# Designing a nanobody against a mycobacterial regulator

A tryptophan set among arginines is the most distinctive residue of this largely helical site on a putative transcriptional regulator from Mycobacterium kansasii. The structures and binding effects below, however plausible, were computed and not measured.

The target: MLRAPHTEEPTNWSRRYKANLEKLASGDVNKVAEVVRDLWRRDQERGLSAGEKRMLAKARQILVGELALAESTDDAKAETILDEVLAAAS

The starting binder, a 118-residue nanobody: QVQLVEYGGGSVQAGGYLRLSCVASGSFYALYSIGWYRQAPGKERELVASINPYGKTKYADSVKGRFTISRDNAKNTVYLQMNSLKPEDTAVYYCAAGLGLRYSYRYWGQGTQVTVSS

Modelled complex:
Amino acid sequence: MLRAPHTEEPTNWSRRYKANLEKLASGDVNKVAEVVRDLWRRDQERGLSAGEKRMLAKARQILVGELALAESTDDAKAETILDEVLAAAS
Amino acid sequence: QVQLVEYGGGSVQAGGYLRLSCVASGSFYALYSIGWYRQAPGKERELVASINPYGKTKYADSVKGRFTISRDNAKNTVYLQMNSLKPEDTAVYYCAAGLGLRYSYRYWGQGTQVTVSS
């Protein structure tokens, strides 16, 4: 059973988790980017559940592959780009 | 992969206000930083304001306190509220998008004219 983060109501967490799953299943790279952006910020502020950490890792992997293709580069450089974008947010 | 369209330019008297909109479409919008640049005749294009994917902003010194950049991710739109306009603000204003400083802004709109009369 996935555990909700410390300060969030279980029903709210469940809806947010399901919404993120639907975004990842959508095939829409913008929705995958939303999941990565939003989970990364939540992790910085509150931390993520184990399930959310796995979701972020998968979403990041998908996004890196799509970004590498879009920028005509390899996965390593695309991951560096993504990390820089996320780090600049703090 | 990103298309940008500017709206809201026009002519106003000094001390007036305008609100520019930049509507974005395409892939990876959620990760892009969006900036407003301006170019007056005979001058180089300069950064006016930028906003990153999480809402962190930067401003040129010449516009601080007068201009506000904001972002509505649900509408894929970035706004530039321009208050207390001066004749020196007269320029073509461009919306630009990119993945941060390392990769320069890659995508540019066609620009919108702002004219401030004394």

Numbering is sequential along each chain, with no antibody scheme. Every design was built on and compared with the incumbent, the best binder so far. All mutations were in the binder's CDR loops.

Design 1. Following phenylalanine 28 to aspartate, lysine 56 to arginine and arginine 106 to tyrosine, the predicted complex was less stable. No reliable pose emerged. In CDR1, Phe28 had rested against the target's Val29, Leu63, Glu66, Leu67 and Ala70, a mostly greasy patch ill suited to a carboxylate. Tyrosine also could not replace Arg106's salt bridge to target Glu71, while Lys56 had made no lasting contact.

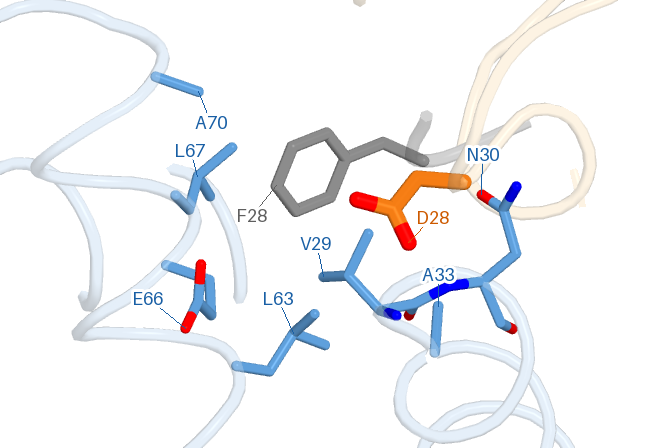
Phenylalanine 28 to aspartate, overlaid on the earlier pose, with the old side chain gray, the new one orange and target residues including Val29, Leu63 and Leu67 blue. These views use one predicted model apiece and draw its polar contacts as dashes; the text follows the consensus of the predictions, so the two can differ.

Design 2. With phenylalanine 28 to tyrosine, tyrosine 29 to glutamate and alanine 30 to tyrosine, the binder was expected to bind worse. Its position became uncertain. The binder's Ala30 had sat against target Ala33 and Glu34, where a ring may not fit, and Tyr28 brought a hydroxyl to the greasy patch. Tyr29 had bonded to target Asn30 only through its backbone.

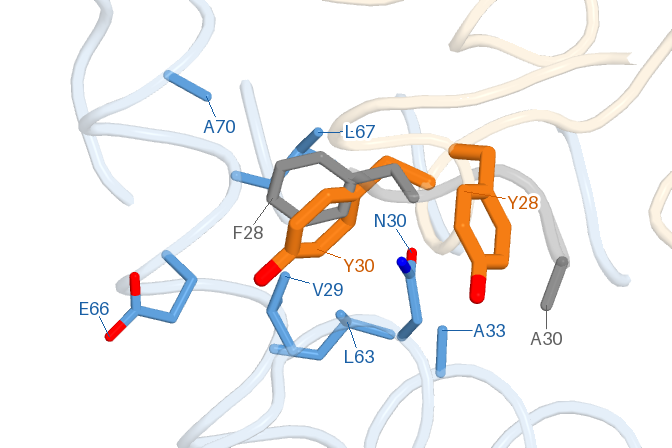
Phenylalanine 28 and alanine 30, each to tyrosine, overlaid on the earlier pose near target Asn30, Ala33 and Leu63.

Design 3. In the variant with glycine 26 to asparagine and leucine 31 to glycine, predicted recognition of the target was poorer. The model could not place it convincingly. Glycine removed the side chain that had covered target Ala33 and Leu82, and asparagine may have disturbed the backbone hydrogen bond from Gly26 to target Asn30.

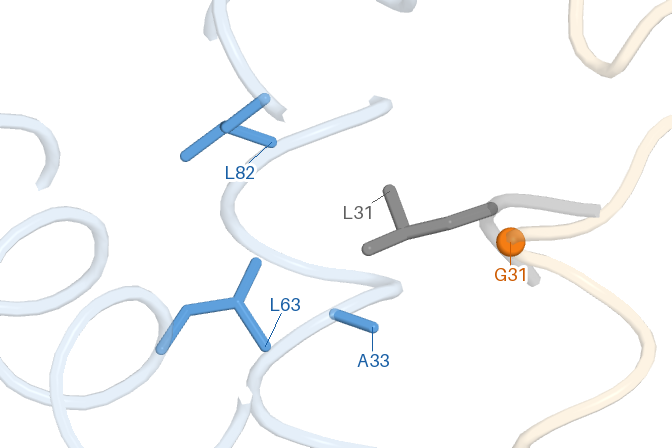
Leucine 31 to glycine, overlaid on the earlier pose beside target Ala33, Leu63 and Leu82.

Design 4. The variant carrying glycine 26 to isoleucine, leucine 31 to serine and arginine 106 to tyrosine bound less tightly than the incumbent in the model. Again no pose was dependable. Small, polar serine seemed a poor substitute against target Ala33 and Leu82, though the lost salt bridge or a stiffer backbone at position 26 could also have mattered.

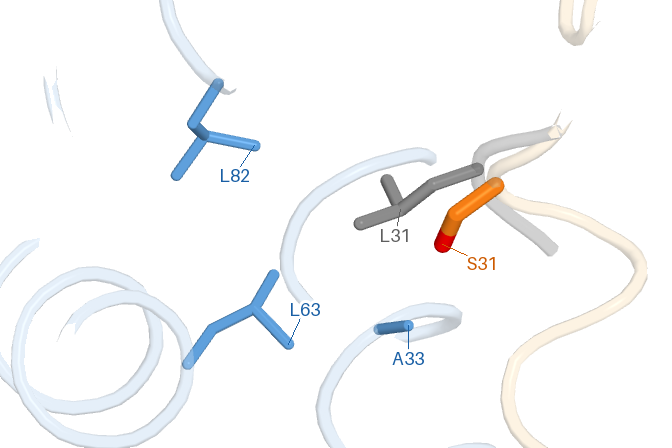
Leucine 31 to serine, overlaid on the earlier pose beside target Ala33, Leu63 and Leu82.

Design 5. Phenylalanine 28 to asparagine, alanine 30 to lysine and tyrosine 54 to methionine left the binder with weaker predicted binding. It had no settled pose. Both ends of the interface had lost a ring: Phe28 in CDR1, and Tyr54 in CDR2, which had lain against target Arg37, Arg41 and Ala89 and hydrogen-bonded to the Arg37 backbone. Lysine also added bulk near target Ala33.

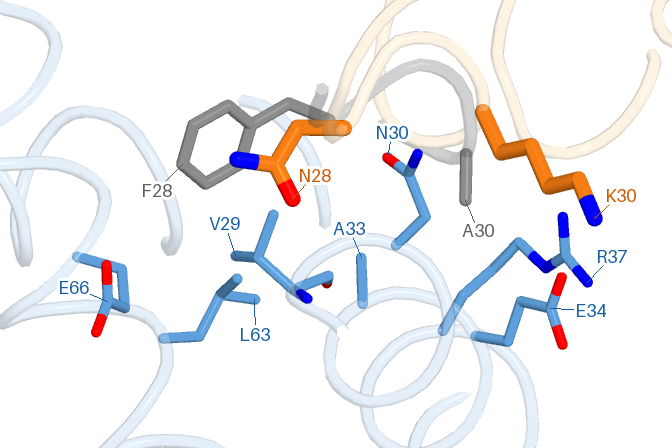
Phenylalanine 28 to asparagine and alanine 30 to lysine, overlaid on the earlier pose near target Val29, Ala33 and Glu34.

Design 6. Following tyrosine 29 to tryptophan and leucine 31 to isoleucine, the modelled complex was more stable. Trp29 kept the backbone bond to target Asn30. Ile31 stayed hydrophobic but only grazed target Ala33, Arg37, Leu82, Val85 and Leu86, so the contacts did not clearly explain the gain. Both mutations were carried forward.

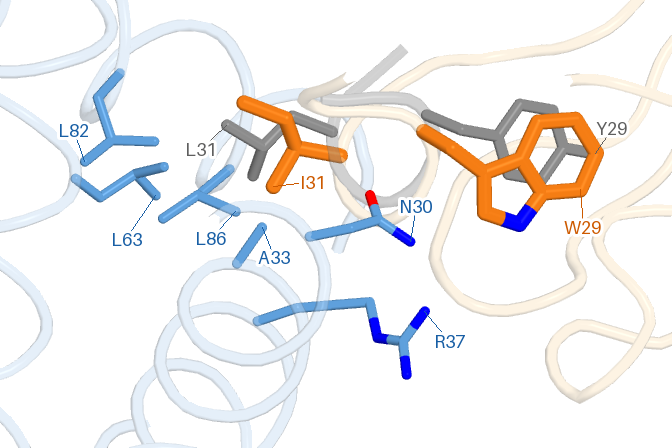
Leucine 31 to isoleucine and tyrosine 29 to tryptophan, with target Asn30, Ala33 and Leu82.

Design 7. Given tyrosine 54 to tryptophan, tyrosine 103 to glycine and tyrosine 105 to arginine, the binder was predicted to bind better. Trp54 retained its contacts with target Arg37, Arg41 and Ala89 and reached Val85, Leu86 and Ala88 in place of Ser90. A broad indole suits both arginine faces and aliphatic side chains, which may have offset the loss of Tyr103's contacts with target Ile81 and Glu84 and of hydrogen bonds from the binder's Ala30 and Asn52. Arg105 just brushed target Glu71. This became the incumbent.

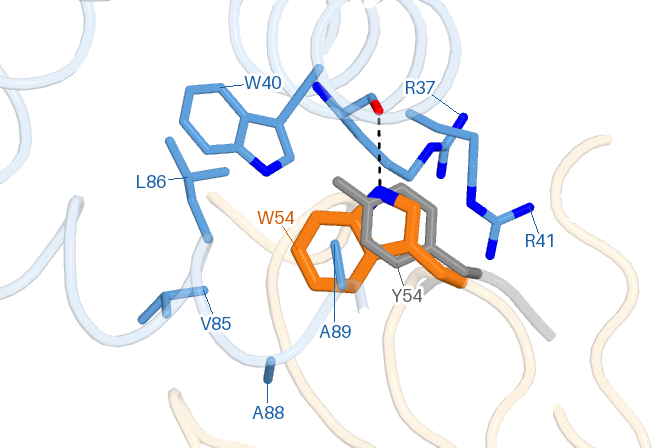
Tyrosine 54 to tryptophan among target Arg37, Trp40, Arg41 and Leu86.

Design 8. In the variant with tryptophan 29 to valine, lysine 56 to glycine and leucine 101 to threonine, computed recognition was better. The binder's Val29 preserved the backbone bond to target Asn30, suggesting that no ring was needed there. Ala30 gained such a bond as Gly26 lost one. Thr101 in CDR3 gave up target Ile81 and Val85 but stayed against Glu84, a natural partner for a hydroxyl. Gly56 made no lasting contact, while Trp54 now reached target Trp40. All three mutations were kept.

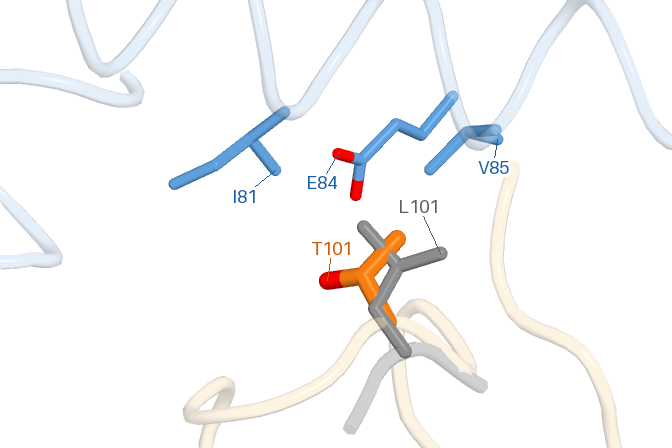
Leucine 101 to threonine beside target Ile81, Glu84 and Val85.

Design 9. The variant with tryptophan 54 to phenylalanine and glycine 103 to tyrosine had far weaker predicted binding than the incumbent. Phe54 still touched target Arg37, Trp40 and Arg41 but lost Val85 and its hydrogen bonds, plausibly because it is smaller and lacks the indole NH. Neither Tyr103's contact with target Ile81 nor a restored bond from Ala30 to target Arg37 compensated.

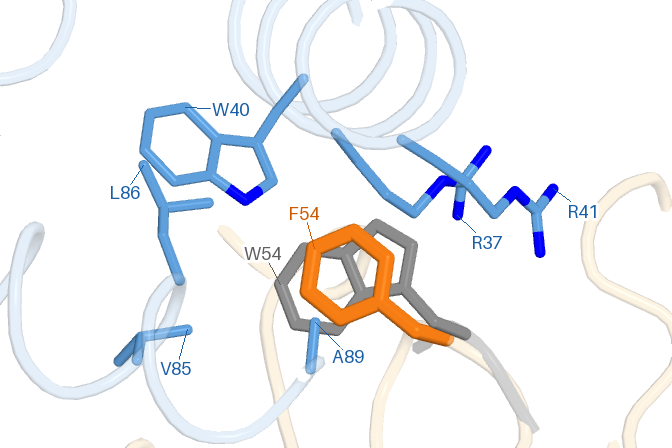
Tryptophan 54 to phenylalanine among target Arg37, Trp40, Arg41 and Val85.

Design 10. Glycine 26 to phenylalanine, alanine 30 to aspartate and glycine 103 to leucine left the binder binding far less tightly in the model. No trustworthy pose remained. Aspartate put a negative charge where alanine had nestled against target Glu34, so repulsion was one possible cause. Replacing the glycines, which had made little or no contact, might also have reshaped the loops.

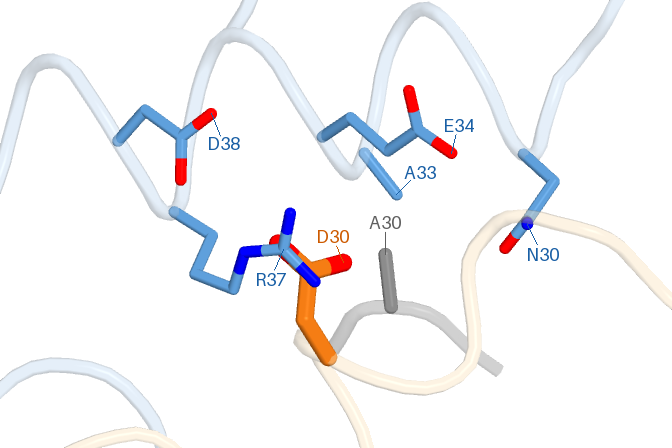
Alanine 30 to aspartate, overlaid on the earlier pose near target Ala33, Glu34 and Asp38.

Design 11. Following tyrosine 32 to serine, serine 33 to aspartate and proline 53 to isoleucine, the predicted complex was more stable. The binder's positions 32 and 33 made no lasting contact before or after. Pro53 had leaned on target Arg37, whereas Ile53 met Val85, a good hydrophobic match. Trp54 traded its hydrogen bonds to target Arg37 and Arg41 for one to the Leu86 backbone and added contact with Ser90. Asn52 bonded to the backbone of target Ala89, and Phe28 lost its bond to target Asn30. The shift toward the target's C-terminus may have helped, and this became the incumbent.

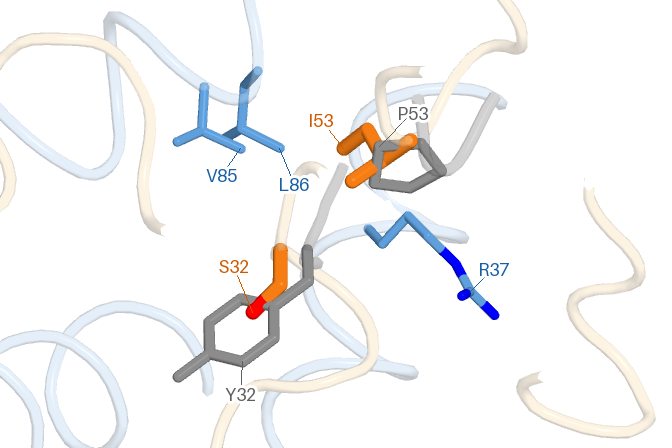
Proline 53 to isoleucine and tyrosine 32 to serine, with target Arg37, Val85 and Leu86.

Design 12. With glycine 56 to phenylalanine, leucine 99 to glutamate and glycine 103 to tyrosine, the binder was expected to bind far worse. The model found no convincing pose. Leu99 had covered target Ile81, an unwelcoming neighbor for a charge. The new rings may also have crowded places where glycines had skimmed the target, near Ala89 and Glu71.

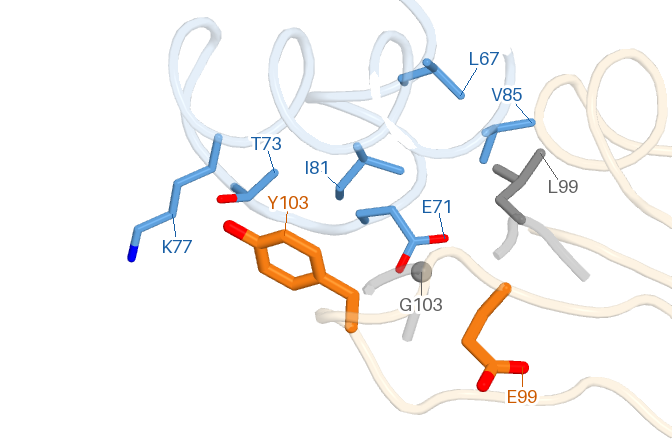
Glycine 103 to tyrosine and leucine 99 to glutamate near target Glu71, Ile81 and Val85.

Design 13. In the variant with phenylalanine 28 to methionine and glycine 56 to aspartate, predicted recognition was far poorer. Met28 kept most of the greasy patch but missed target Ala70, and Asp56 only grazed target Ala88. The binder's Ile31 and Ile53 also lost their packing. A flexible chain perhaps anchored CDR1 less well than a ring, although aspartate may have shared the blame.

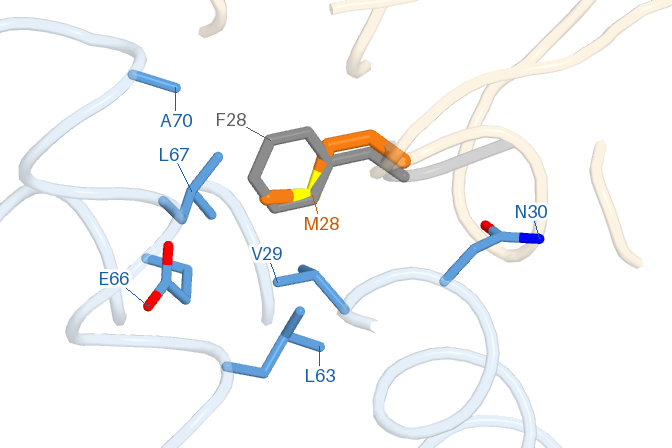
Phenylalanine 28 to methionine against target Val29, Leu63, Leu67 and Ala70.

Design 14. The variant with tryptophan 54 to valine, glycine 100 to arginine and serine 104 to histidine was computed to bind far less tightly than the incumbent. The pose shifted. Val54 reached only target Arg41 and Ala89, and His104 lost serine's hydrogen bonds to target Glu71. Arg100 met target Ala88, but bonds from Thr101 to target Glu84 and from Asn52 to target Ala89 vanished, so both CDR2 and CDR3 appeared to loosen.

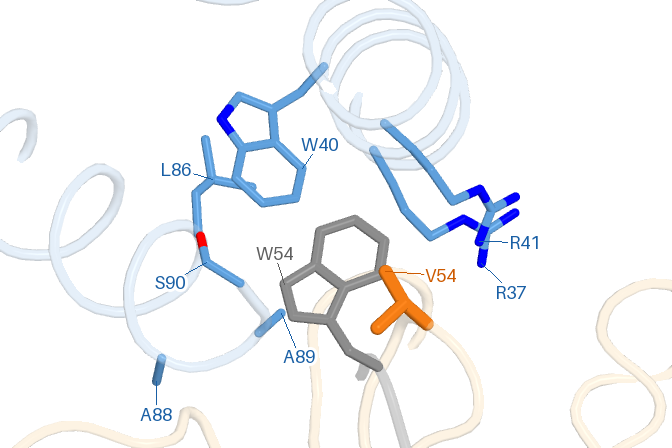
Tryptophan 54 to valine near target Trp40, Arg41 and Ala89.

Design 15. Valine 29 to leucine, tryptophan 54 to serine and arginine 105 to lysine left predicted binding far weaker. Leu29 kept the backbone bond to target Asn30. Ser54 hydrogen-bonded to target Arg41 and Ala89 but left Arg37, Trp40 and Leu86 uncovered, suggesting that polar bonds could not replace a large packed surface. Lys105 lost arginine's bond to the backbone of target Ala70, and the binder's Ala30, Asn52 and Thr101 also shed bonds.

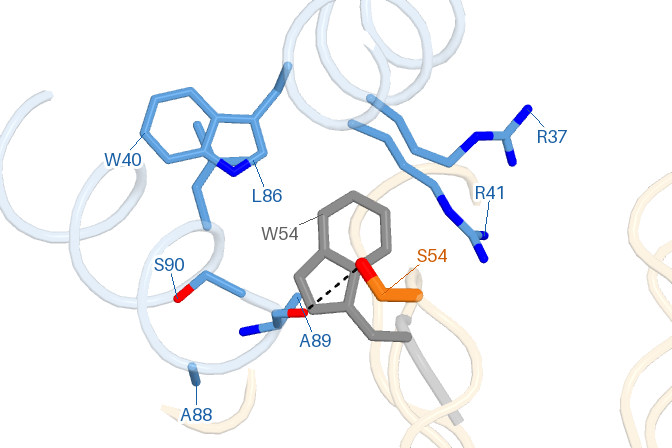
Tryptophan 54 to serine near target Trp40, Arg41 and Ala89.

Design 16. Following alanine 30 to serine, tryptophan 54 to phenylalanine and glycine 56 to alanine, the modelled complex was far less stable. Ser30 kept alanine's contacts and added a hydrogen bond to target Asn30, while Ala56 made no lasting contact. Phe54 lost target Ala88, Ser90 and the bond to the Leu86 backbone, though it gained one to Arg41. This mutation was shared with design 9, making it the leading suspect, but it was never tried alone.

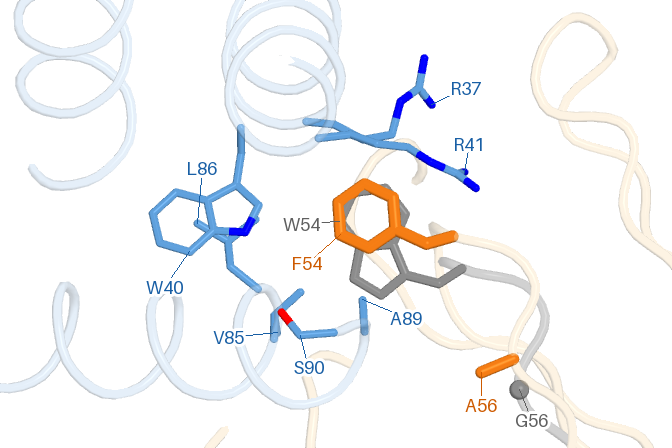
Tryptophan 54 to phenylalanine and glycine 56 to alanine, with target Trp40, Leu86 and Ser90.

Design 11, which also carried the gains of designs 6, 7 and 8, was the best overall, with a confidently modelled interface and far better predicted binding than the start.

Its sequence: QVQLVEYGGGSVQAGGYLRLSCVASGSFVAISDIGWYRQAPGKERELVASINIWGGTKYADSVKGRFTISRDNAKNTVYLQMNSLKPEDTAVYYCAAGLGTRGSRRYWGQGTQVTVSS

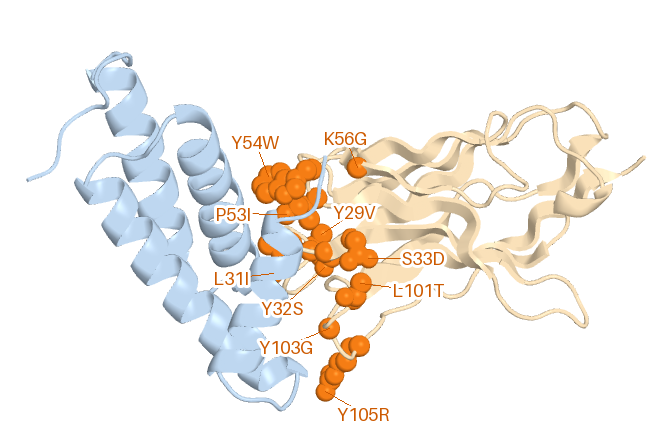
The final complex, with the target pale blue, the binder pale orange and side chains that differ from the start as orange spheres.

Mutations always came in groups, so what this target wants is inferred. The predictions favor two aromatic anchors on the binder: Phe28 on the target's Val29, Leu63 and Leu67 patch, and Trp54 among its Arg37, Trp40, Arg41 and Leu86. Between them, they favor a small residue at binder position 30, backbone bonds from positions 29 and 30 to target Asn30, and aliphatic side chains at 31, 53 and 99 facing target Ala33, Val85 and Ile81.

Polar partners completed the modelled interface: the binder's Thr101 and Arg102 at target Glu84, Ser104 at Glu71, and Arg105 and Asn52 at the backbones of Ala70 and Ala89. The predictions argue against shrinking either anchor, putting charge on the greasy patches, crowding binder position 30, or adding bulk back at Gly56 and Gly103.